The target is a (2Fe-2S)-binding protein from Zoogloeaceae.

Target sequence: MPTINVIEHNGIAHQLSADVGQSVMQAVTFAGISSMSADCGGACACATCHAYLDEAWMDRFPPVQETEDAMLDIVPERRPNSRLSCQLVLTEGMDGLTLHLPAAQF

Starting antibody Fv, with heavy (HC) and light (LC) chains each numbered sequentially: VH: QVQLQQSGAELSKPGASVKMSCKASGYTFTGYPIHWIKQRPGQGLEWIGYIDPYSGKGEYNQNFKDKATLTADKSSSTAYMELSSLTSEDSAVYYCARGWDRLAYWGQGTTLTVSS VL: DIQLTQSPSSLAVSAGDNVTMSCKSSQSFSDSGYKPGYLAWYQQKPGQSPKLLIYWASTRASGVPDRFTGSGSGTDFTLTISRVQVEDLAIYYCHQSYIGNTFGGGTKLEIK

Structure prediction before any mutation:
């Protein structure tokens, strides 16, 4: 079970245990972290699972595809490391995966 | 140290099949896909496809979906490519490479010669 | 399918020159302000495997000299080599990973 680091916009850090095959969104929402609303339930149909993936981890995931790219264009503050956390599927060797949550906004 | 070690040169006849390997070491094998790239003598790089060792699924260039079959064996940390119905057009160097958007690690290449 | 067109197909320069080569995409797939440019540049010296130089359009890979500079966005991308050295003799390929994977046709650089 990889342990992931989730850092809220105010600097509060969480260390979460998650399962291989689980999305980062699922791990964050199961932990009850209010900064992520995940209204679409992971269908990549809304931007409420937006997070900033730490640059060291960007090469561990597939590139942003057209559907995710389009949804990221509507987040309040898109950055080069913006991802929809529902698209980030945990695999083996991801212990220490780090992401930062935006301020709670649509 | 990340390393991709490819199998040795192959000499095959038209109509046959060949299976070549790419053994990975120095990292968690299921953490990154393995791409395969063709380069004919004096020509450029042509993407064949990749295999994701975690899911066992891959993605193929349209031109190779009936030519190449990509697999991965987690227990040996080895990716495989099988080329079927060989012709002289399949004579090339074949590279494996690791990554998603940046292929930072490449194998040394496997030379395939198809001759009658 | 995204096609990548590189130009020129070849060029020859003197050591110390600055060179620029182009990679044009058939579709826009990056925005330099917000989106990763899934455009990479590779160097292939004679008899060697390709070596990653640039990823995300402009980020140098580890160990790549700062005389190699990637730039561009949208459909137009550029690799610039300042103060070209004899060891830069190679073919340079661009590669995209936004929709599938595609290599450009290459630009051959020769040094006098």
């Amino acid at each position: 079970m990889p342990t992931i680091n989730v850092i809220e916009h105010n600097g509060i850090a969480h260390q979460l245990s998650a399962d291989v095959g689980q999305s980062v969104m699922q791990a964050v929402t199961f932990a009850g972290i209010s900064s992520m609303s995940a209204d679409c339930g992971g269908a990549c149909a809304c931007a409420t699972c937006h997070a900033y993936l730490d640059e060291a981890w960007m090469d561990r995931f597939p590139p942003v595809q057209e559907t995710e790219d389009a949804m990221l264009d509507i987040v309040p503050e898109r950055r080069p490391n913006s991802r929809l956390s529902c698209q980030l599927v945990l695999t083996e060797g991801m212990d220490g995966l780090t992401l930062h949550l935006p301020a709670a906004q649509f | 140290q990340v390393q991709l070690q490819q199998s040795g040169a192959e000499l095959s006849k038209p109509g046959a099949s060949v299976k070549m390997s790419c053994k990975a070491s120095g990292y968690t094998f299921t953490g990154y896909p393995i791409h395969w790239i063709k380069q004919r003598p004096g020509q450029g790089l042509e993407w064949i496809g990749y295999i994701d060792p975690y899911s066992g699924k891959g993605e193929y260039n349209q031109n190779f979906k009936d030519k190449a079959t990509l697999t991965a064996d987690k227990s040996s940390s080895t990716a495989y490519m099988e080329l079927s119905s060989l012709t002289s057009e399949d004579s090339a160097v074949y590279y494996c490479a690791r990554g998603w958007d940046r292929l930072a690690y490449w194998g040394q290449g496997t030379t395939l010669t198809v001759s009658s | 399918d995204i096609q990548l067109t590189q130009s020129p197909s070849s060029l020859a320069v003197s050591a110390g020159d600055n060179v620029t080569m182009s990679c044009k995409s058939s579709q826009s797939f990056s925005d330099s302000g917000y989106k990763p440019g899934y455009l990479a540049w590779y160097q292939q010296k004679p008899g060697q495997s390709p070596k990653l130089l640039i990823y995300w359009a402009s980020t140098r890979a580890s160990g790549v000299p700062d005389r190699f500079t990637g730039s561009g966005s949208g459909t137009d991308f550029t690799l610039t080599i300042s103060r070209v050295q004899v060891e830069d003799l190679a073919i340079y390929y661009c590669h995209q990973s936004y929709i599938g994977n595609t290599f450009g046709g290459g630009t051959k650089l020769e040094i006098k």

All structures and binding effects described here come from computational prediction, not from laboratory tests.

Problem: How would LC Y34L with LC Y98T change the starting design's engagement with the target?

Solution: Predicted engagement weakens sharply. LC Y34 originally rests against target R78, and LC Y98 hydrogen-bonds to target D69. Threonine may be too short to keep that bond, but the variant cannot be placed reliably, so its contacts are unknown. The starting design remains the running best.

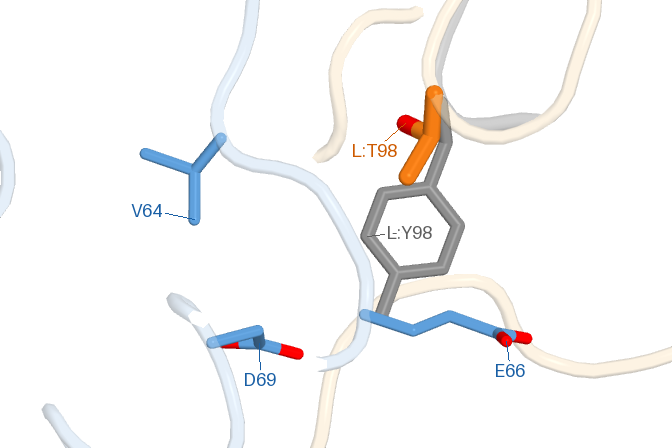
LC Y98T near target V64, E66 and D69, overlaid on the earlier pose, with the old side chain gray, the new one orange and target residues blue. Throughout, dashed lines are the polar contacts of just the one model drawn; the discussion ignores those that don't recur across predictions.

Problem: What impact do LC K35R and LC Y38H have on binding strength?

Solution: Predicted strength decreases. LC K35 forms a salt bridge with target D69, while LC Y38 lies against target P63 and V64 and hydrogen-bonds to the latter's backbone. No trustworthy pose emerges. Arginine keeps the charge, but its bulk or histidine's shorter reach may spoil the fit.

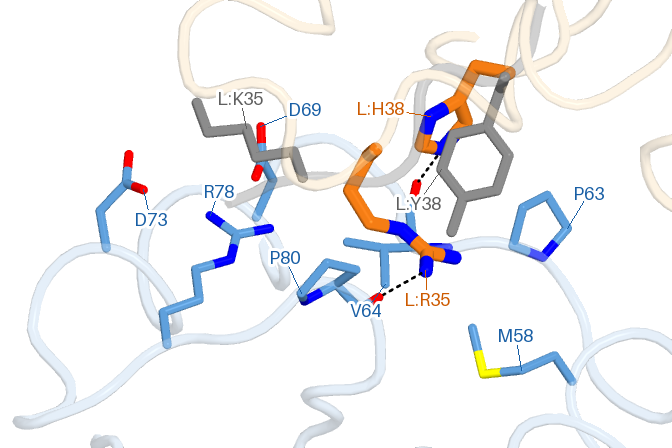
LC K35R and Y38H near target P63, V64, D69 and R78.

Problem: The budget covers only variants that improve binding. Does HC Y32L with HC Y54F and LC Y38D qualify?

Solution: It doesn't; predicted binding goes down. HC Y32 contacts target D59 and R60, and HC Y54 covers target V20 and T91 while hydrogen-bonding to the G21 backbone. Along with LC Y38, both lose their hydroxyls, and only HC F54 stays aromatic. The new pose is too uncertain to assign blame.

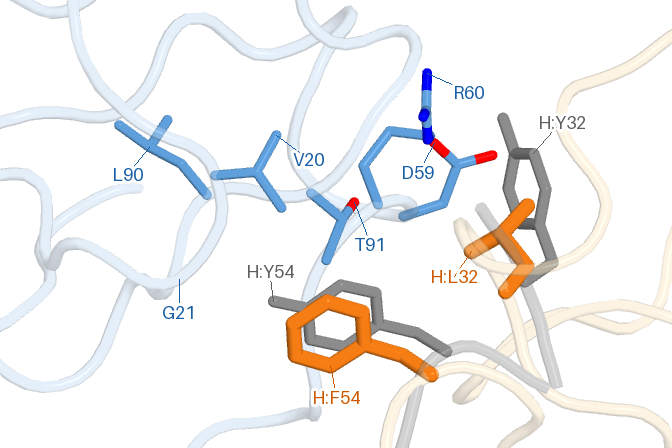
HC Y54F and Y32L near target V20, G21, D59, R60 and T91.

Problem: Would HC Y32N with HC W100Y hurt the binder's grip?

Solution: Yes, the predicted grip is much weaker. HC W100 spreads across target R60, F61, P62 and P63, while HC Y32 also meets R60. Smaller side chains probably cover this stretch less well, although no dependable pose shows it.

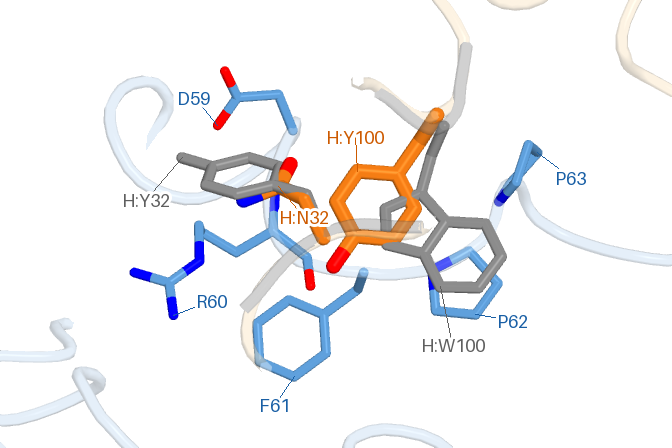
HC W100Y and Y32N, overlaid on the earlier pose, near target D59 to P63.

Problem: How would HC D101Q with HC R102K change engagement?

Solution: Predicted engagement strengthens, making this the running best. HC D101 only grazes target D59 and P63, whereas glutamine settles against P63. HC K102 keeps arginine's contact with target D59, and HC residues 100 to 102 gain backbone hydrogen bonds with it. Removing a negative charge beside that aspartate plausibly lets the loop come closer.

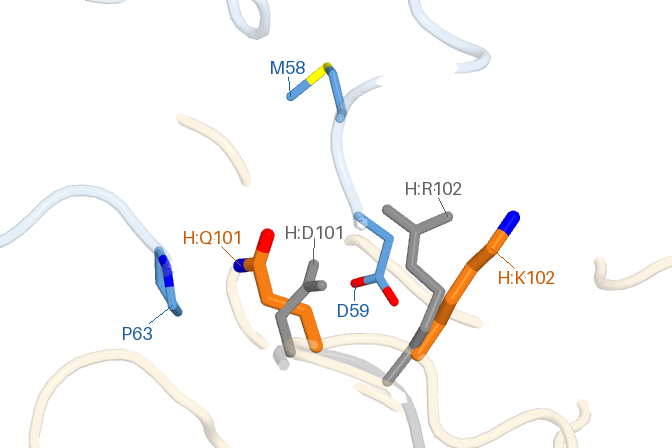
HC R102K and D101Q near target M58, D59 and P63.

Problem: What impact do HC Y54R, LC Y34I and LC Y38H have on binding strength?

Solution: Predicted strength falls steeply. The three tyrosines rest on target V20 and T91, R78, and P63, respectively, and their replacements yield no credible pose. A charged arginine may suit the surface around target V20 poorly, but this step cannot separate the mutations.

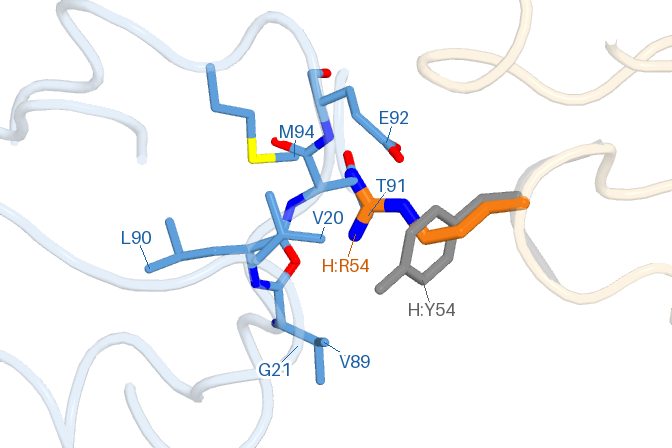
HC Y54R, overlaid on the earlier pose, near target V20, V89 and T91.

Problem: Is HC G31S with HC K102R worth a place in the budget?

Solution: No; predicted binding goes down. HC G31 hydrogen-bonds to target R60 through its backbone, and serine bonds to both R60 and the E92 backbone. Arginine keeps lysine's contacts with target D59 and adds a bond to the E55 backbone. However, HC Y54 loses target V20. Extra hydrogen bonds evidently do not guarantee a better design.

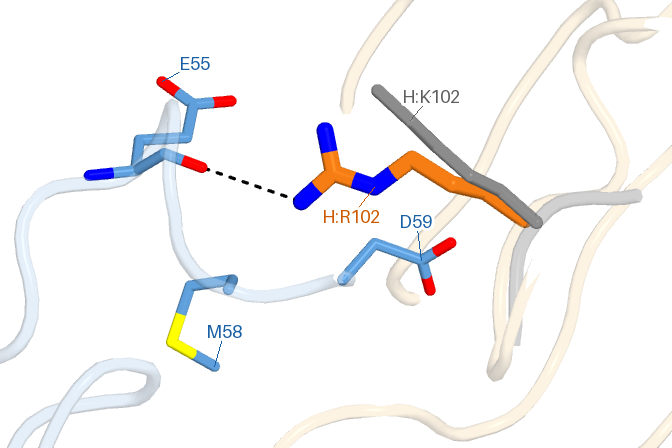
HC K102R near target E55, M58 and D59.

Problem: Would HC G31D, HC Y54F and LC G33S together hurt the grip?

Solution: No, the predicted grip improves, and this becomes the running best. Where glycine offers only backbone, HC D31 forms a salt bridge with target R60 and hydrogen-bonds to T91 and the G93 backbone. HC F54 keeps target V20 and T91 and adds V89, fitting company for a nonpolar ring. LC S33, like glycine, merely brushes target P80. The heavy-chain mutations look the likelier contributors.

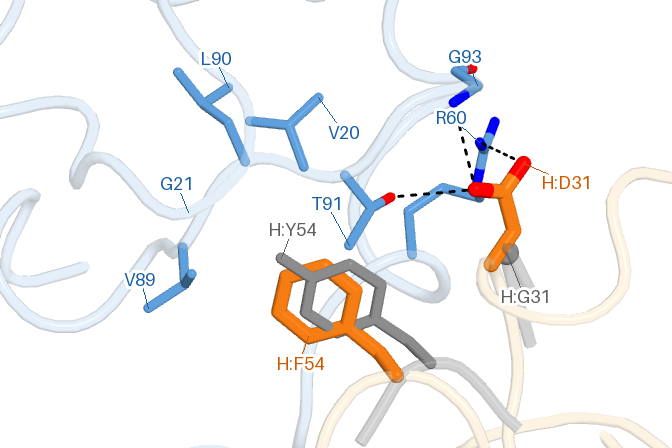
HC Y54F and G31D near target V20, R60, V89, T91 and G93.

Problem: How would HC Q101E, LC P36W and LC Y98N change engagement?

Solution: Predicted engagement weakens. At LC 36, tryptophan adds target M58 and N81 to proline's contact with P80, while LC N98 gives up tyrosine's faint contacts. HC E101 sits only loosely on the target, and the loop's backbone bonds to target D59 vanish, although HC K102 gains a salt bridge there. Repulsion may again be at work, as suspected for HC D101.

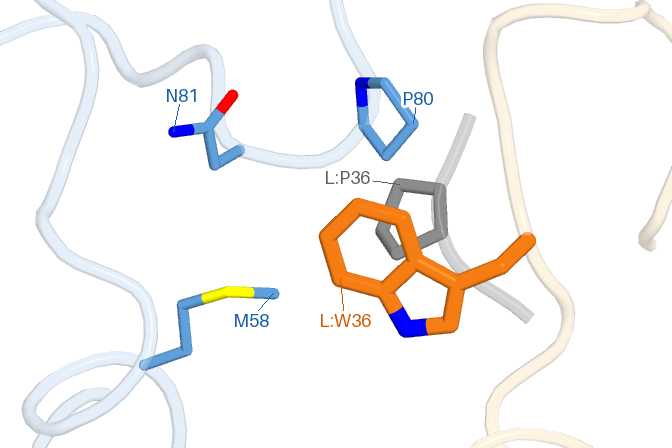
LC P36W near target M58, P80 and N81.

Problem: What impact do HC W100D, LC T59I and LC Y98P have on binding strength?

Solution: Predicted strength drops greatly, and no convincing pose remains. LC T59 and Y98 only skim the target, whereas HC W100 spans target D59 to P63. Trading its broad ring for a small acid near target D59 is the likeliest cause.

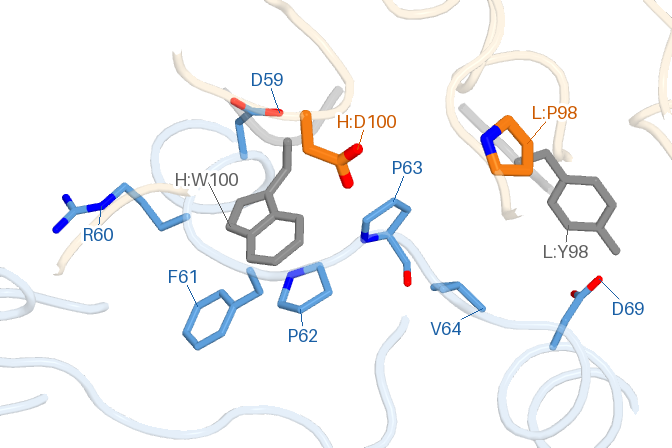
HC W100D and LC Y98P, overlaid on the earlier pose, near target D59 to V64 and D69.

Problem: Does LC Y34S with LC P36L qualify for the budget?

Solution: It does; predicted binding goes up, giving a new running best. Serine keeps tyrosine's contact with target R78 but lets go of R79. Leucine shifts LC 36 from target P80 to M58, a suitable nonpolar partner. Between them, LC K35 gains a salt bridge with target D73, suggesting that the loop sits more favorably.

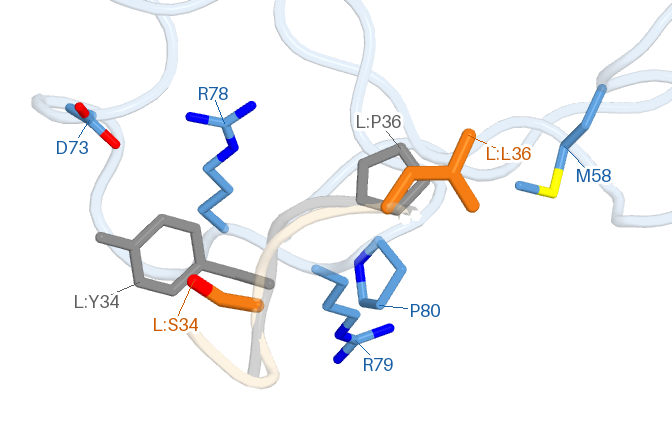
LC Y34S and P36L near target M58, D73, R78 and P80.

Problem: Would HC T28S with LC F29L hurt the grip?

Solution: Yes, the predicted grip weakens. HC S28 turns threonine's glancing contact with target E92 into a hydrogen bond, and neither residue at LC 29 steadily touches the target. Yet LC K35 loses its salt bridges to target D69 and D73. LC D31 pairs with target R78 but also approaches the like-charged D69. LC F29 may support the loop's shape.

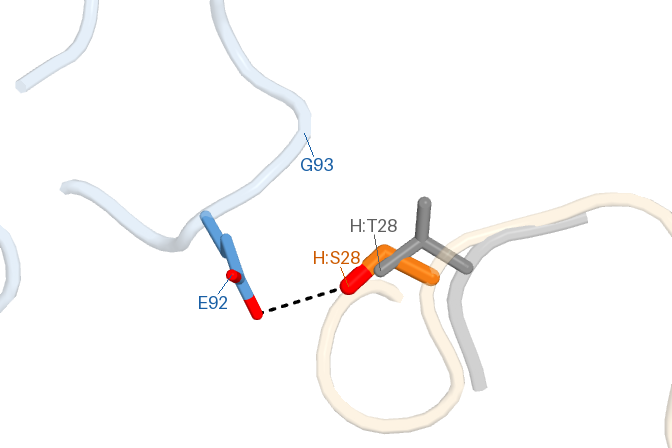
HC T28S near target E92 and G93.

Problem: How would LC D31Y alone change engagement?

Solution: Predicted engagement weakens greatly. The aspartate has no lasting target contact, and tyrosine gains one with target D69. Meanwhile LC S34 leaves target R78, LC L36 leaves target M58, and HC Y32 loses its hydrogen bond to target R60. Accommodating the ring seems to displace more useful contacts.

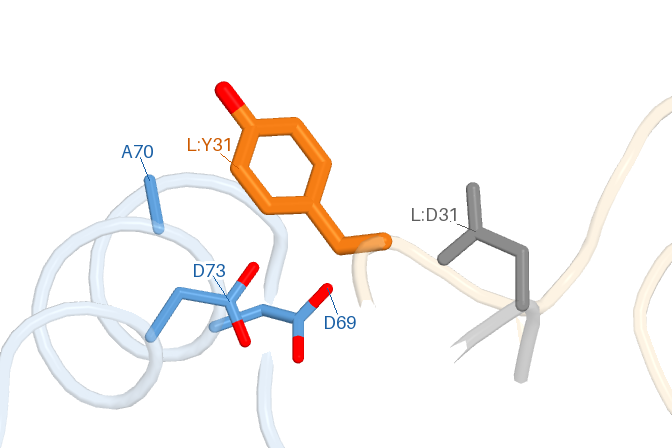
LC D31Y near target D69, A70 and D73, with the old binder overlaid on the new pose.

Problem: What impact does LC G37N have on binding strength?

Solution: Predicted strength increases, and the variant becomes the running best. Neither residue steadily contacts the target. Elsewhere, HC T28 settles against target E92 and G93, and HC T30 hydrogen-bonds to E92, while HC W100 loses target D59 and P63. The effect appears indirect, perhaps through loop shape; local contacts do not explain it.

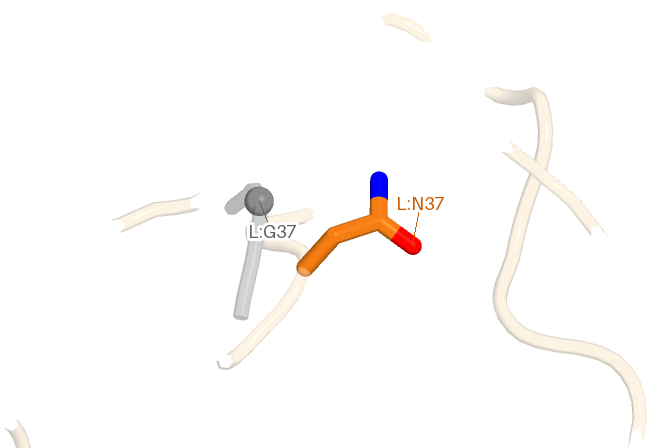
LC G37N, with no target residue close enough to draw.

Problem: Does LC S33A with LC L36A earn a share of the budget?

Solution: It doesn't; predicted binding goes far down. LC 33 just brushes target P80 either way. LC L36 lies against target M58 and P80, whereas alanine hardly reaches P80, so lost nonpolar contact is a plausible cause. HC T28 and T30 also release target E92, though HC W100 regains target D59 and P63.

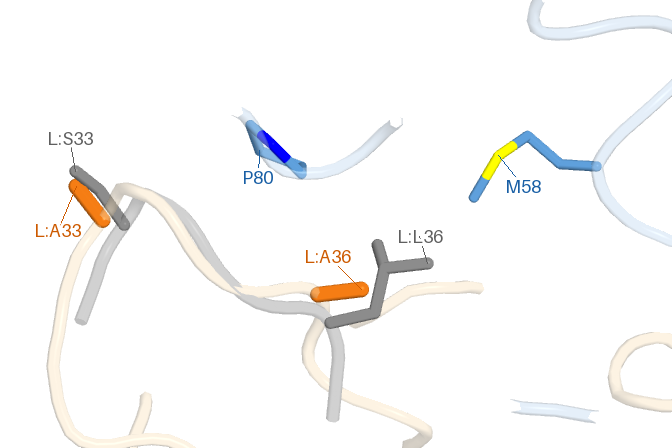
LC L36A and S33A near target M58 and P80.

Problem: Would LC S33G, LC K35P and LC L36R together hurt the grip?

Solution: Yes, the predicted grip weakens severely. LC G33 remains marginal. LC P35 touches target P80 but cannot replace lysine's salt bridges to D69 and D73. LC R36 hydrogen-bonds to the target P80 backbone but abandons M58, and the heavy chain again releases target E92. Losing both charge pairing and nonpolar contact probably costs most.

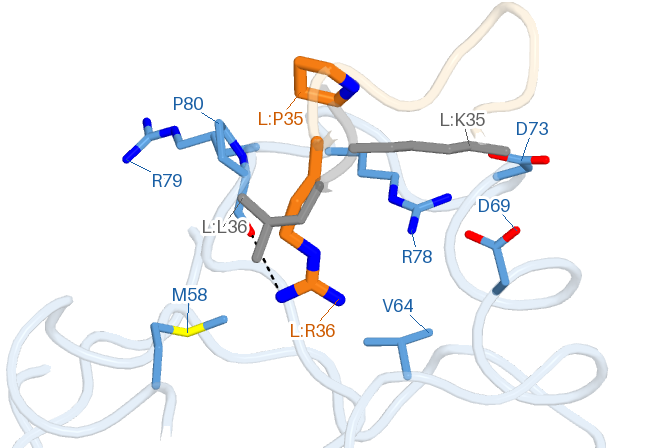
LC L36R and K35P near target M58, D69, D73 and P80.

The best design overall carries HC G31D, Y54F, D101Q and R102K with LC G33S, Y34S, P36L and G37N. It has a confidently modelled interface and is predicted to bind far better than the start.

Final sequence: VH: QVQLQQSGAELSKPGASVKMSCKASGYTFTDYPIHWIKQRPGQGLEWIGYIDPFSGKGEYNQNFKDKATLTADKSSSTAYMELSSLTSEDSAVYYCARGWQKLAYWGQGTTLTVSS VL: DIQLTQSPSSLAVSAGDNVTMSCKSSQSFSDSSSKLNYLAWYQQKPGQSPKLLIYWASTRASGVPDRFTGSGSGTDFTLTISRVQVEDLAIYYCHQSYIGNTFGGGTKLEIK

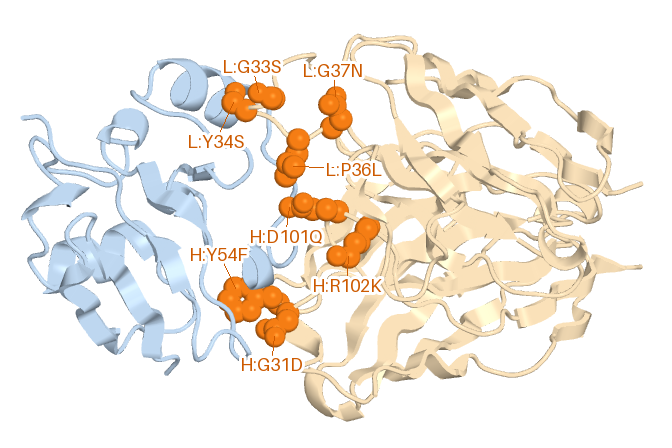
The final complex, with the target pale blue, the binder pale orange and the mutated side chains as orange spheres.

For this target, the predictions favor a broad aromatic at HC 100 over target R60 to P62, followed by a neutral HC Q101 and a positive HC K102 beside target D59. They favor an acid at HC 31 and tyrosine at HC 32 for target R60, a nonpolar ring at HC 54 against target V20 and T91, and threonines at HC 28 and 30 by target E92.

On the light chain, they favor lysine at LC 35 for target D69 and D73, leucine at LC 36 for target M58 and P80, and tyrosine at LC 38 along target P63 and V64. A small serine suffices at LC 34, and asparagine helps at LC 37, apparently indirectly.

They disfavor acids at HC 100 or 101, a bulky ring at LC 31, and gaining a contact at the expense of the LC K35 salt bridges. Because most mutations come in groups, only the preferences at LC 31 and LC 37 rest on single changes.